# Fitting an antibody to ribosomal protein bL17

How does an antibody grip a surface where greasy side chains lie among charged ones? Covering nonpolar atoms is favorable, but stripping water from a charge is costly unless a partner compensates. This mostly helical site on the bacterial large ribosomal subunit protein bL17 poses that problem, mixing leucine, valine and tyrosine with basic and acidic residues.

The target sequence: MRHQKKKVTLDRKKAPREALLKNLTASVILYEKVKTTRAKAKAVQPLVEKMITLGKKGTLTARRELLSFLPTENPVKKIMEDLGKRYAGRTGGYTRIIKLGTRQGDAAEMVTIELV

The starting antibody Fv: VH: EVQLVESGGGLVQPGGSLRLSCAASGFTFSDFKMNWVRQAPGKGLEWVGEIRNHNKVVTTHYAESVKGRFTISRDDSKNSLYLQMNSLKTEDTAVYYCARGNRYGGDFYSEDNGMDPWGQGTTVTVSS VL: DIVMTQTPLSLSVTPGQPASISCKSSQSLDQPGAPIRVNWVLQKPGQSPQRLIYEASNRSSGVPDRFSGSGSGTDFTLKISRVEAEDVGVYYCMQNVFLPTFGQGTKLEIK

Modelled complex:
Amino acid sequence: MRHQKKKVTLDRKKAPREALLKNLTASVILYEKVKTTRAKAKAVQPLVEKMITLGKKGTLTARRELLSFLPTENPVKKIMEDLGKRYAGRTGGYTRIIKLGTRQGDAAEMVTIELV
Amino acid sequence: EVQLVESGGGLVQPGGSLRLSCAASGFTFSDFKMNWVRQAPGKGLEWVGEIRNHNKVVTTHYAESVKGRFTISRDDSKNSLYLQMNSLKTEDTAVYYCARGNRYGGDFYSEDNGMDPWGQGTTVTVSS
Amino acid sequence: DIVMTQTPLSLSVTPGQPASISCKSSQSLDQPGAPIRVNWVLQKPGQSPQRLIYEASNRSSGVPDRFSGSGSGTDFTLKISRVEAEDVGVYYCMQNVFLPTFGQGTKLEIK
């Protein structure tokens, strides 16, 4: 076994980061409020809002698109069965980001991202 | 003291209907999602459904076994939860519990999250 | 649906001895940025269920410190360090992330 950090740098780093963002998107949907870094919250906010917009359509095509992005079935079910209906009367702005201060160690700016 | 008290159970024939009630006290009822859970004789716990009423939006979810036959409602002004059961089957025979669910907009780490407390249950028997 | 599988389904314990109950989920219950929504519930004979553990490892108020929960991913454990007579009943794990599901239950009896 060789050192992994030099072999397939872009694909490996890109693939784990994409999975992390997809999993974080699912967490916001399932838990409706999550703590994360500001950078990650800014990255997932448009994704969460897009997922809710798909849920508002309520079509089989929208469900398939959700399944292609989200890592498990339960966030898709929640979007289609709950969040789409919950935000039917709203035309965007389904999430907010609230500052929490800096994390000890790496001084990352911490926030919550939550459903409105 | 936080309390949940179910009522309305009884004997009913297959195909019949029954309405259960759950009276809540000792907490801010409107802050919480509410659940129905049932337990058939000699069997384990089975989640029946939930109701959320937050920011003027009401949403419900049901177990597949009851979807289309059962309707959950709530009246936050009366601190009351309801279960309307239609087209009852013998497999719906159970003790029915109401249980407090997660608090809306609460902290991540909170004892208010999870299924607690539970009522004492009300018995529904569906038989000819 | 997320299946919660408990082992053992029945447990007979001498008072004062430890007990351990395992619960496995059909998929990971880890969620980035949020606590694990796994609860342990005890139903004593003739009583309604009562929650012992929330968020996989936190004791509910009034629960003795001989009860502890642990686990992550798909594997969760309830431990009782010293079983007492009042601990008899059926123990259920459950997940409360979305569409709650319960394990089959573990009946604890005194030897």
């Amino acid at each position: 076994m060789r050192h992994q950090k030099k072999k397939v740098t872009l694909d490996r780093k890109k693939a784990p980061r994409e999975a992390l963002l997809k999993n974080l998107t699912a967490s916001v949907i399932l838990y409706e409020k999550v703590k994360t870094t500001r950078a990650k919250a800014k990255a997932v906010q448009p994704l969460v809002e897009k997922m809710i917009t798909l849920g508002k359509k309520g079509t089989l095509t929208a469900r398939r698109e959700l399944l292609s992005f989200l890592p498990t079935e339960n966030p898709v079910k929640k979007i289609m069965e709950d969040l789409g209906k919950r935000y039917a009367g709203r035309t965007g702005g389904y999430t907010r980001i609230i500052k929490l201060g800096t994390r000890q160690g790496d001084a990352a700016e911490m926030v919550t991202i939550e459903l409105v | 003291e936080v309390q949940l008290v179910e009522s309305g159970g009884g004997l009913v024939q297959p195909g019949g209907s029954l309405r259960l009630s759950c009276a809540a006290s000792g907490f801010t009822f409107s802050d919480f999602k509410m659940n129905w859970v049932r337990q058939a004789p000699g069997k384990g716990l089975e989640w029946v459904g939930e109701i959320r009423n937050h920011n003027k939006v009401v949403t419900t979810h049901y177990a597949e076994s009851v979807k289309g036959r059962f309707t959950i409602s709530r009246d936050d002004s009366k601190n009351s939860l309801y279960l309307q059961m239609n087209s009852l089957k013998t497999e719906d025979t159970a003790v029915y519990y109401c249980a407090r669910g997660n608090r809306y907009g609460g902290d991540f780490y909170s004892e208010d999250n999870g299924m607690d407390p539970w009522g004492q249950g009300t018995t529904v028997t569906v038989s000819s | 649906d997320i299946v919660m599988t408990q082992t053992p389904l029945s447990l007979s314990v001498t008072p004062g001895q430890p007990a351990s109950i395992s619960c496995k989920s059909s998929q990971s219950l880890d969620q980035p940025g949020a606590p694990i929504r796994v609860n342990w519930v005890l139903q004593k004979p003739g009583q309604s269920p009562q929650r012992l553990i929330y968020e996989a490892s936190n004791r509910s108020s009034g629960v003795p410190d001989r009860f502890s929960g642990s686990g992550s991913g798909t594997d969760f454990t309830l431990k009782i360090s010293r079983v007492e007579a009042e601990d008899v009943g059926v123990y259920y794990c459950m997940q409360n992330v979305f569409l709650p599901t319960f394990g089959q239950g573990t009946k604890l009896e005194i030897k």

All structures and binding effects here come from computation, not from experiment. Antibody residues are labelled heavy or light and numbered sequentially along each chain. Each mutant is compared with the parent sequence, meaning the best design so far.

## Heavy Phe108Leu

What is your verdict on heavy Phe108Leu: a help, a hindrance, or neither?

Result: A predicted help. In CDR-H3, phenylalanine lies against target Lys33, Val34, Lys35 and Thr112, whereas leucine rests only on Lys33. The shrinking contact does not explain the gain, though a smaller side chain may fit this strand more comfortably. The mutation is carried forward.

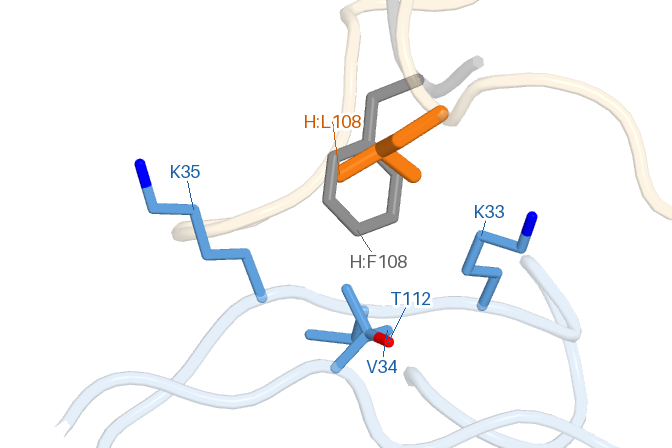
Heavy Phe108Leu beside target Lys33, Val34, Lys35 and Thr112, with the old side chain gray, the new one orange and the target residues blue. Here and below, any dashes link polar atoms that lie close in one sampled model; some don't hold up in repeat predictions, and the text doesn't count them.

## Light Phe98His

How does light Phe98His fare against the parent sequence?

Result: It is predicted to fare far worse. This CDR-L3 phenylalanine nestles against target Leu30, Asn74, Lys77 and Lys78. Histidine only grazes Leu30, Asn74 and Lys78. Elsewhere, heavy Leu108 gains contact with target Val34, while heavy His61 loses target Glu81. A smaller, more polar ring probably covers the leucine and the lysines' hydrocarbon stems poorly. Phenylalanine stays.

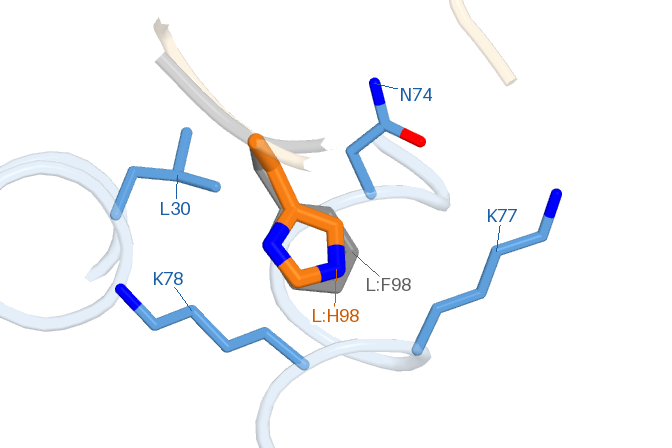
Light Phe98His with target Leu30, Asn74, Lys77 and Lys78.

## Heavy Asp107Val

Does heavy Asp107Val leave binding better or worse?

Result: Far worse, by prediction. The CDR-H3 aspartate only brushes target Lys33, yet the mutant cannot be placed reliably on the target. So faint a contact explains little; the charge or the loop's shape may matter. We keep aspartate.

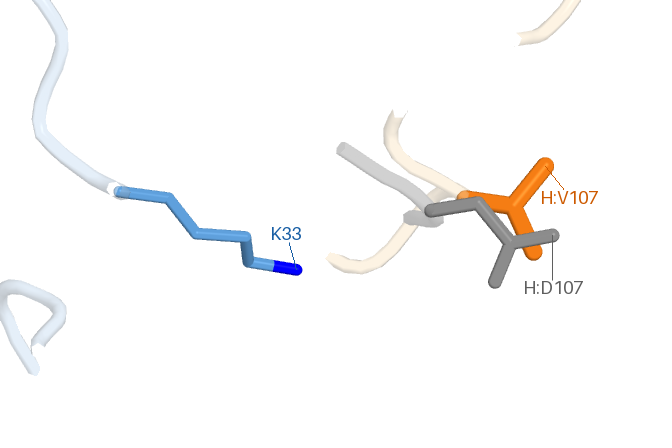
Heavy Asp107Val, overlaid on the parent's pose, near target Lys33.

## Light Pro35Met

Is light Pro35Met a help, a hindrance, or neither?

Result: A large computed hindrance. In the parent sequence, this CDR-L1 proline makes only glancing contact with target Tyr31, and methionine leaves the binding arrangement uncertain. Because proline restricts the backbone, its role may be to brace the loop. The mutation is dropped.

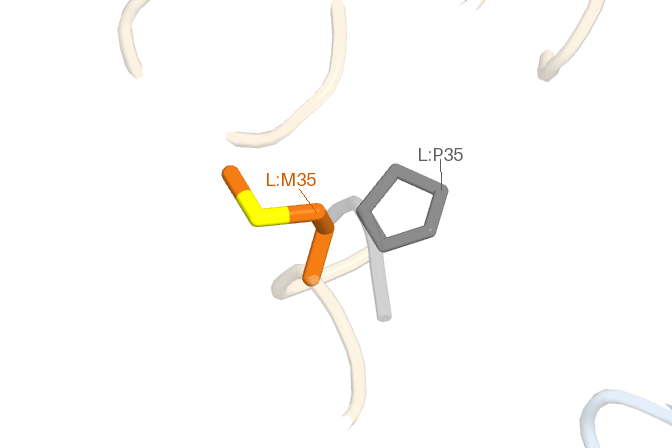
Light Pro35Met, with no target residue near enough to draw.

## Light Val97Tyr

How does the light Val97Tyr mutant compare?

Result: Its predicted binding is worse. In CDR-L3, valine touches target Leu30 and Tyr31. Tyrosine lies against target Tyr31 and hydrogen-bonds to it, but gives up Leu30. Neighboring light Phe98 also loses target Leu30 and Asn74, although heavy Leu108 gains target Val34. The new bond apparently cannot repay the disturbed packing, and valine remains.

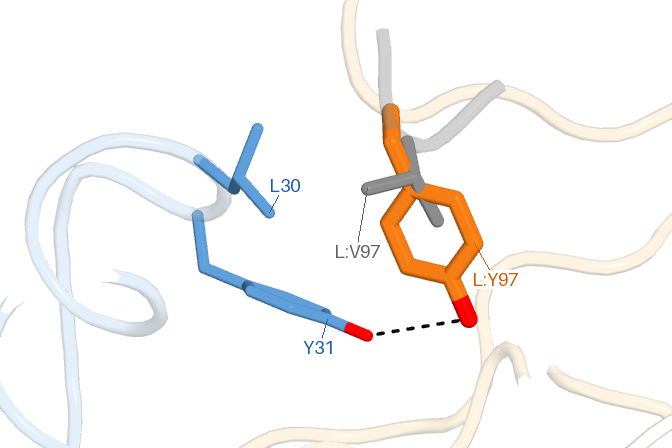
Light Val97Tyr beside target Leu30 and Tyr31.

## Light Pro32Tyr

Would you expect better or worse binding from light Pro32Tyr?

Result: Much worse, as modelled. This CDR-L1 proline just skims target Val34 and Lys35, and the mutant yields no trustworthy pose. Those contacts leave the cause open, with lost rigidity and added bulk both plausible. The parent sequence stands.

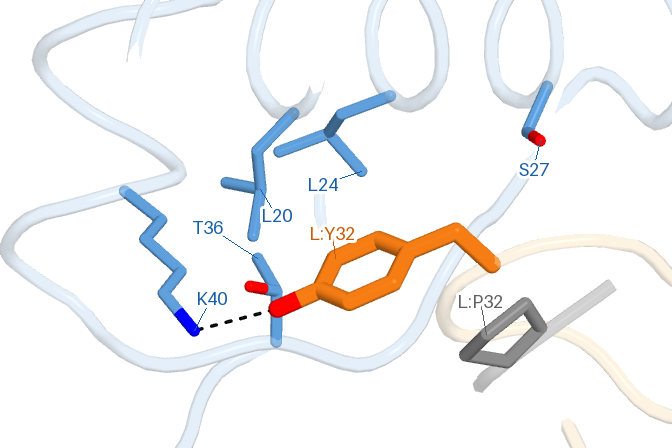
Light Pro32Tyr with target Leu20, Leu24, Ser27, Thr36 and Lys40.

## Light Arg37Phe

Does light Arg37Phe help, hinder, or do neither?

Result: It is predicted to hinder greatly. The CDR-L1 arginine leans on target Tyr31 and hydrogen-bonds to its backbone. With phenylalanine, no dependable complex emerges. A phenyl ring cannot donate that bond, which may account for the loss. Arginine is retained.

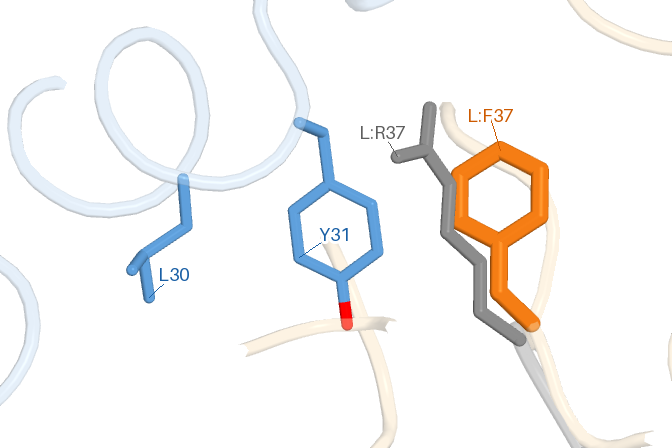
Light Arg37Phe, superimposed on the parent's pose, with target Leu30 and Tyr31.

## Heavy Gly106Trp

How does heavy Gly106Trp fare against the target?

Result: It fares far worse in the calculation. This CDR-H3 glycine hydrogen-bonds through its backbone to target Lys33, while the mutant's placement is unresolved. Glycine allows close approaches and unusual backbone angles, and tryptophan may prevent either. Glycine stays.

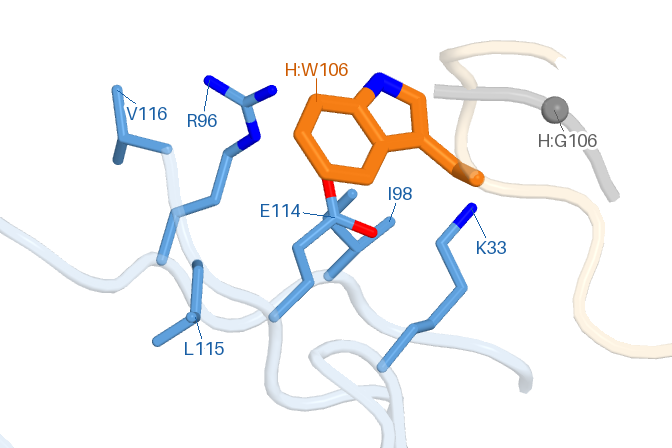
Heavy Gly106Trp, laid onto the parent's pose, with target Lys33, Arg96, Ile98, Glu114, Leu115 and Val116.

## Heavy Leu108Glu

Is binding better or worse with heavy Leu108Glu?

Result: Predicted binding is far worse. Leucine rests against target Lys33, so you might expect glutamate to form a salt bridge, but the mutant finds no convincing pose. Partly burying a carboxylate may cost more than the nearby lysine returns. We keep leucine.

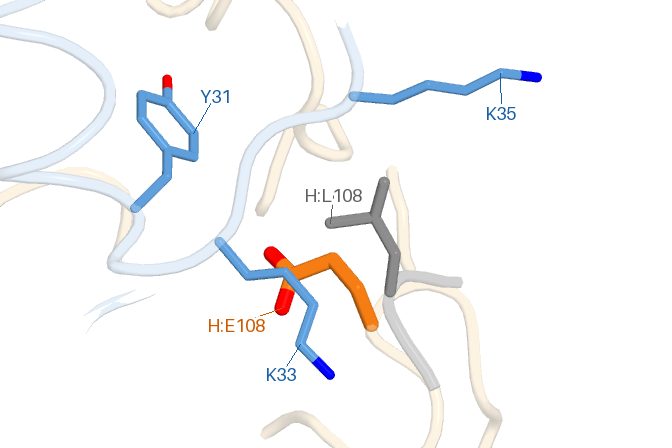
Heavy Leu108Glu, overlaid on the parent's pose, near target Tyr31, Lys33 and Lys35.

## Light Phe98Trp

Your verdict on light Phe98Trp: help, hindrance, or neither?

Result: A computed help. Tryptophan keeps phenylalanine's contacts with target Asn74, Lys77 and Lys78, though Leu30 drops away in this structure. No new partner explains the gain. A broader ring may cover the lysine stems better, which would also fit histidine's poor showing. The mutation joins the parent sequence.

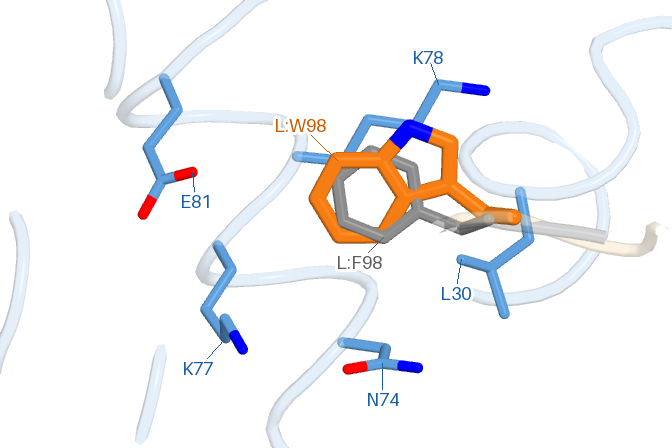
Light Phe98Trp among target Leu30, Asn74, Lys77, Lys78 and Glu81.

## Light Val97Phe

How does light Val97Phe compare with the parent sequence?

Result: It is expected to bind far worse. Valine reaches target Leu30 and Tyr31, but phenylalanine meets only Leu30. Like tyrosine earlier, it sacrifices part of valine's contact, suggesting that this space suits a compact side chain. Valine is retained.

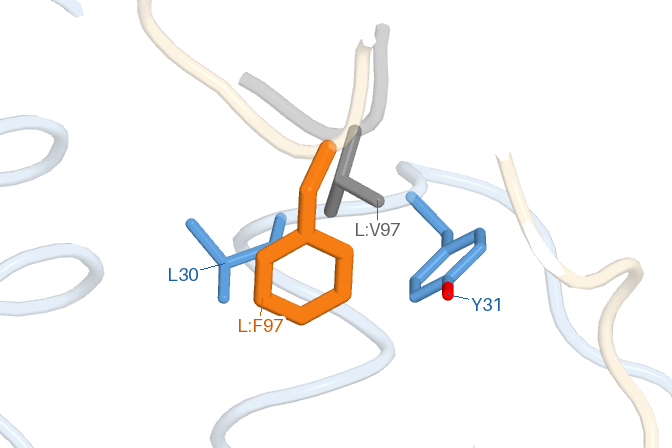
Light Val97Phe beside target Leu30 and Tyr31.

## Light Gln31Tyr

Does light Gln31Tyr leave the antibody binding better or worse?

Result: Better, by prediction. The CDR-L1 glutamine hydrogen-bonds to target Ser27 and touches both it and target Tyr31. The new ring gives up that bond and settles against target Leu30 and Tyr31. Covering this nonpolar patch seems to be worth the trade, and the mutation is carried forward.

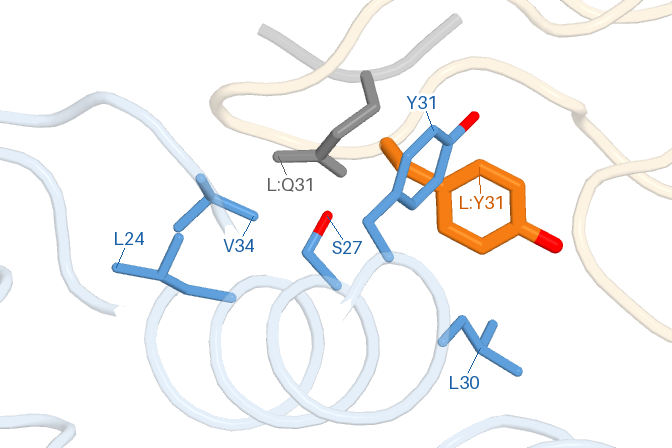
Light Gln31Tyr with target Leu24, Ser27, Leu30, Tyr31 and Val34.

## Light Tyr31Gly

Would you call light Tyr31Gly a help, a hindrance, or neither?

Result: A predicted hindrance. Tyrosine's packing against target Leu30 and Tyr31 gives way to faint contact with target Ser27 and Tyr31. Light Pro35 also loses its packing and backbone hydrogen bond to target Tyr31.

Farther off, heavy Thr59 shifts from target Asp82 to Arg86, heavy Leu108 gains target Lys35, and heavy Glu50 approaches the like charge of target Asp82. The ring may therefore help seat the whole antibody. Tyrosine stays.

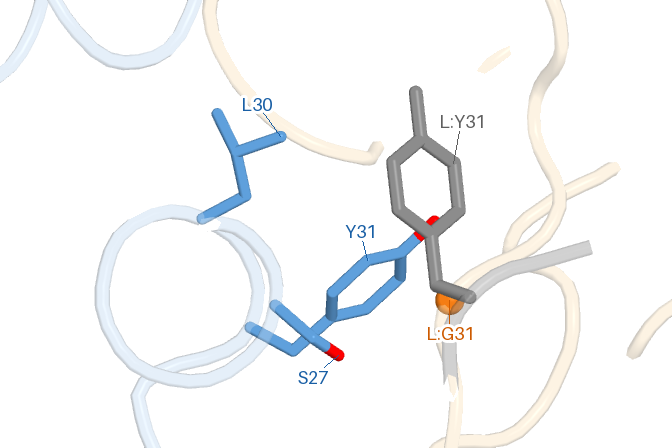
Light Tyr31Gly near target Ser27, Leu30 and Tyr31.

## Heavy Leu108Thr

How does the heavy Leu108Thr mutant fare?

Result: About equally, as modelled. Leucine now touches target Lys33 and Val34, whereas threonine meets target Tyr31 and hydrogen-bonds to the backbone of Lys33. Heavy Gly105 adds a backbone hydrogen bond to target Lys33, and heavy Tyr109 reaches target Lys35. These gains appear only to balance the lost leucine contacts, and the parent sequence is unchanged.

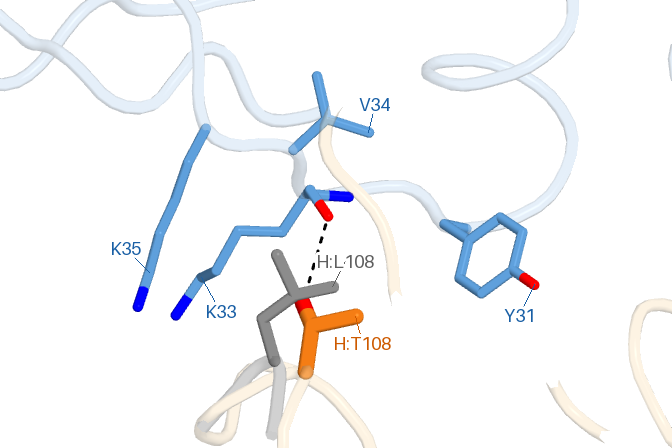
Heavy Leu108Thr with target Tyr31, Lys33, Val34 and Lys35.

## What does this target want?

The best design combines heavy Phe108Leu, light Phe98Trp and light Gln31Tyr. Its interface is confidently modelled, and its predicted binding is far better than the starting antibody's.

Its sequence: VH: EVQLVESGGGLVQPGGSLRLSCAASGFTFSDFKMNWVRQAPGKGLEWVGEIRNHNKVVTTHYAESVKGRFTISRDDSKNSLYLQMNSLKTEDTAVYYCARGNRYGGDLYSEDNGMDPWGQGTTVTVSS VL: DIVMTQTPLSLSVTPGQPASISCKSSQSLDYPGAPIRVNWVLQKPGQSPQRLIYEASNRSSGVPDRFSGSGSGTDFTLKISRVEAEDVGVYYCMQNVWLPTFGQGTKLEIK

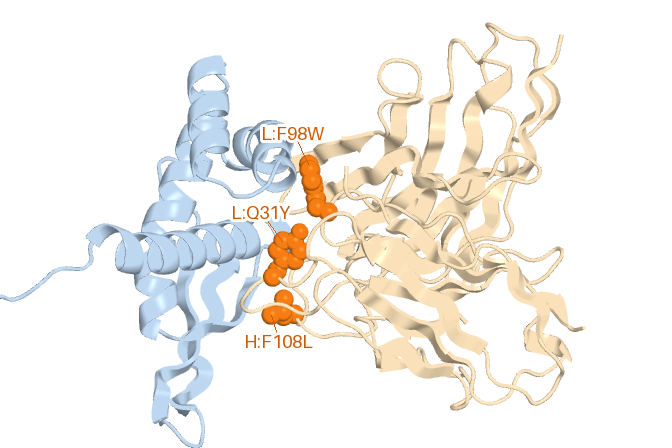
The whole final complex, with the target pale blue, the antibody pale orange and the side chains changed from the start as orange spheres.

The predictions favor surrounding target Leu30 and Tyr31 with an aromatic light Tyr31, a compact light Val97 and a broad light Trp98. In the final structure, that tryptophan spans target Leu30, Asn74, Lys77 and Lys78. Beside target Lys33, they favor heavy Gly106 and an uncharged, modestly sized residue at heavy 108, either leucine or threonine.

Light Gly33 bonds backbone to backbone with target Lys35, and heavy Arg52, Val57, Thr59 and His61 meet the target helix bearing Glu81, Asp82 and Arg86, but these positions remain untested.

The predictions also favor keeping light Pro32, Pro35 and Arg37 and heavy Asp107, though each faces only one alternative here. They argue against aromatic bulk at light 97 or heavy 106, histidine at light 98, glycine at light 31 and glutamate at heavy 108.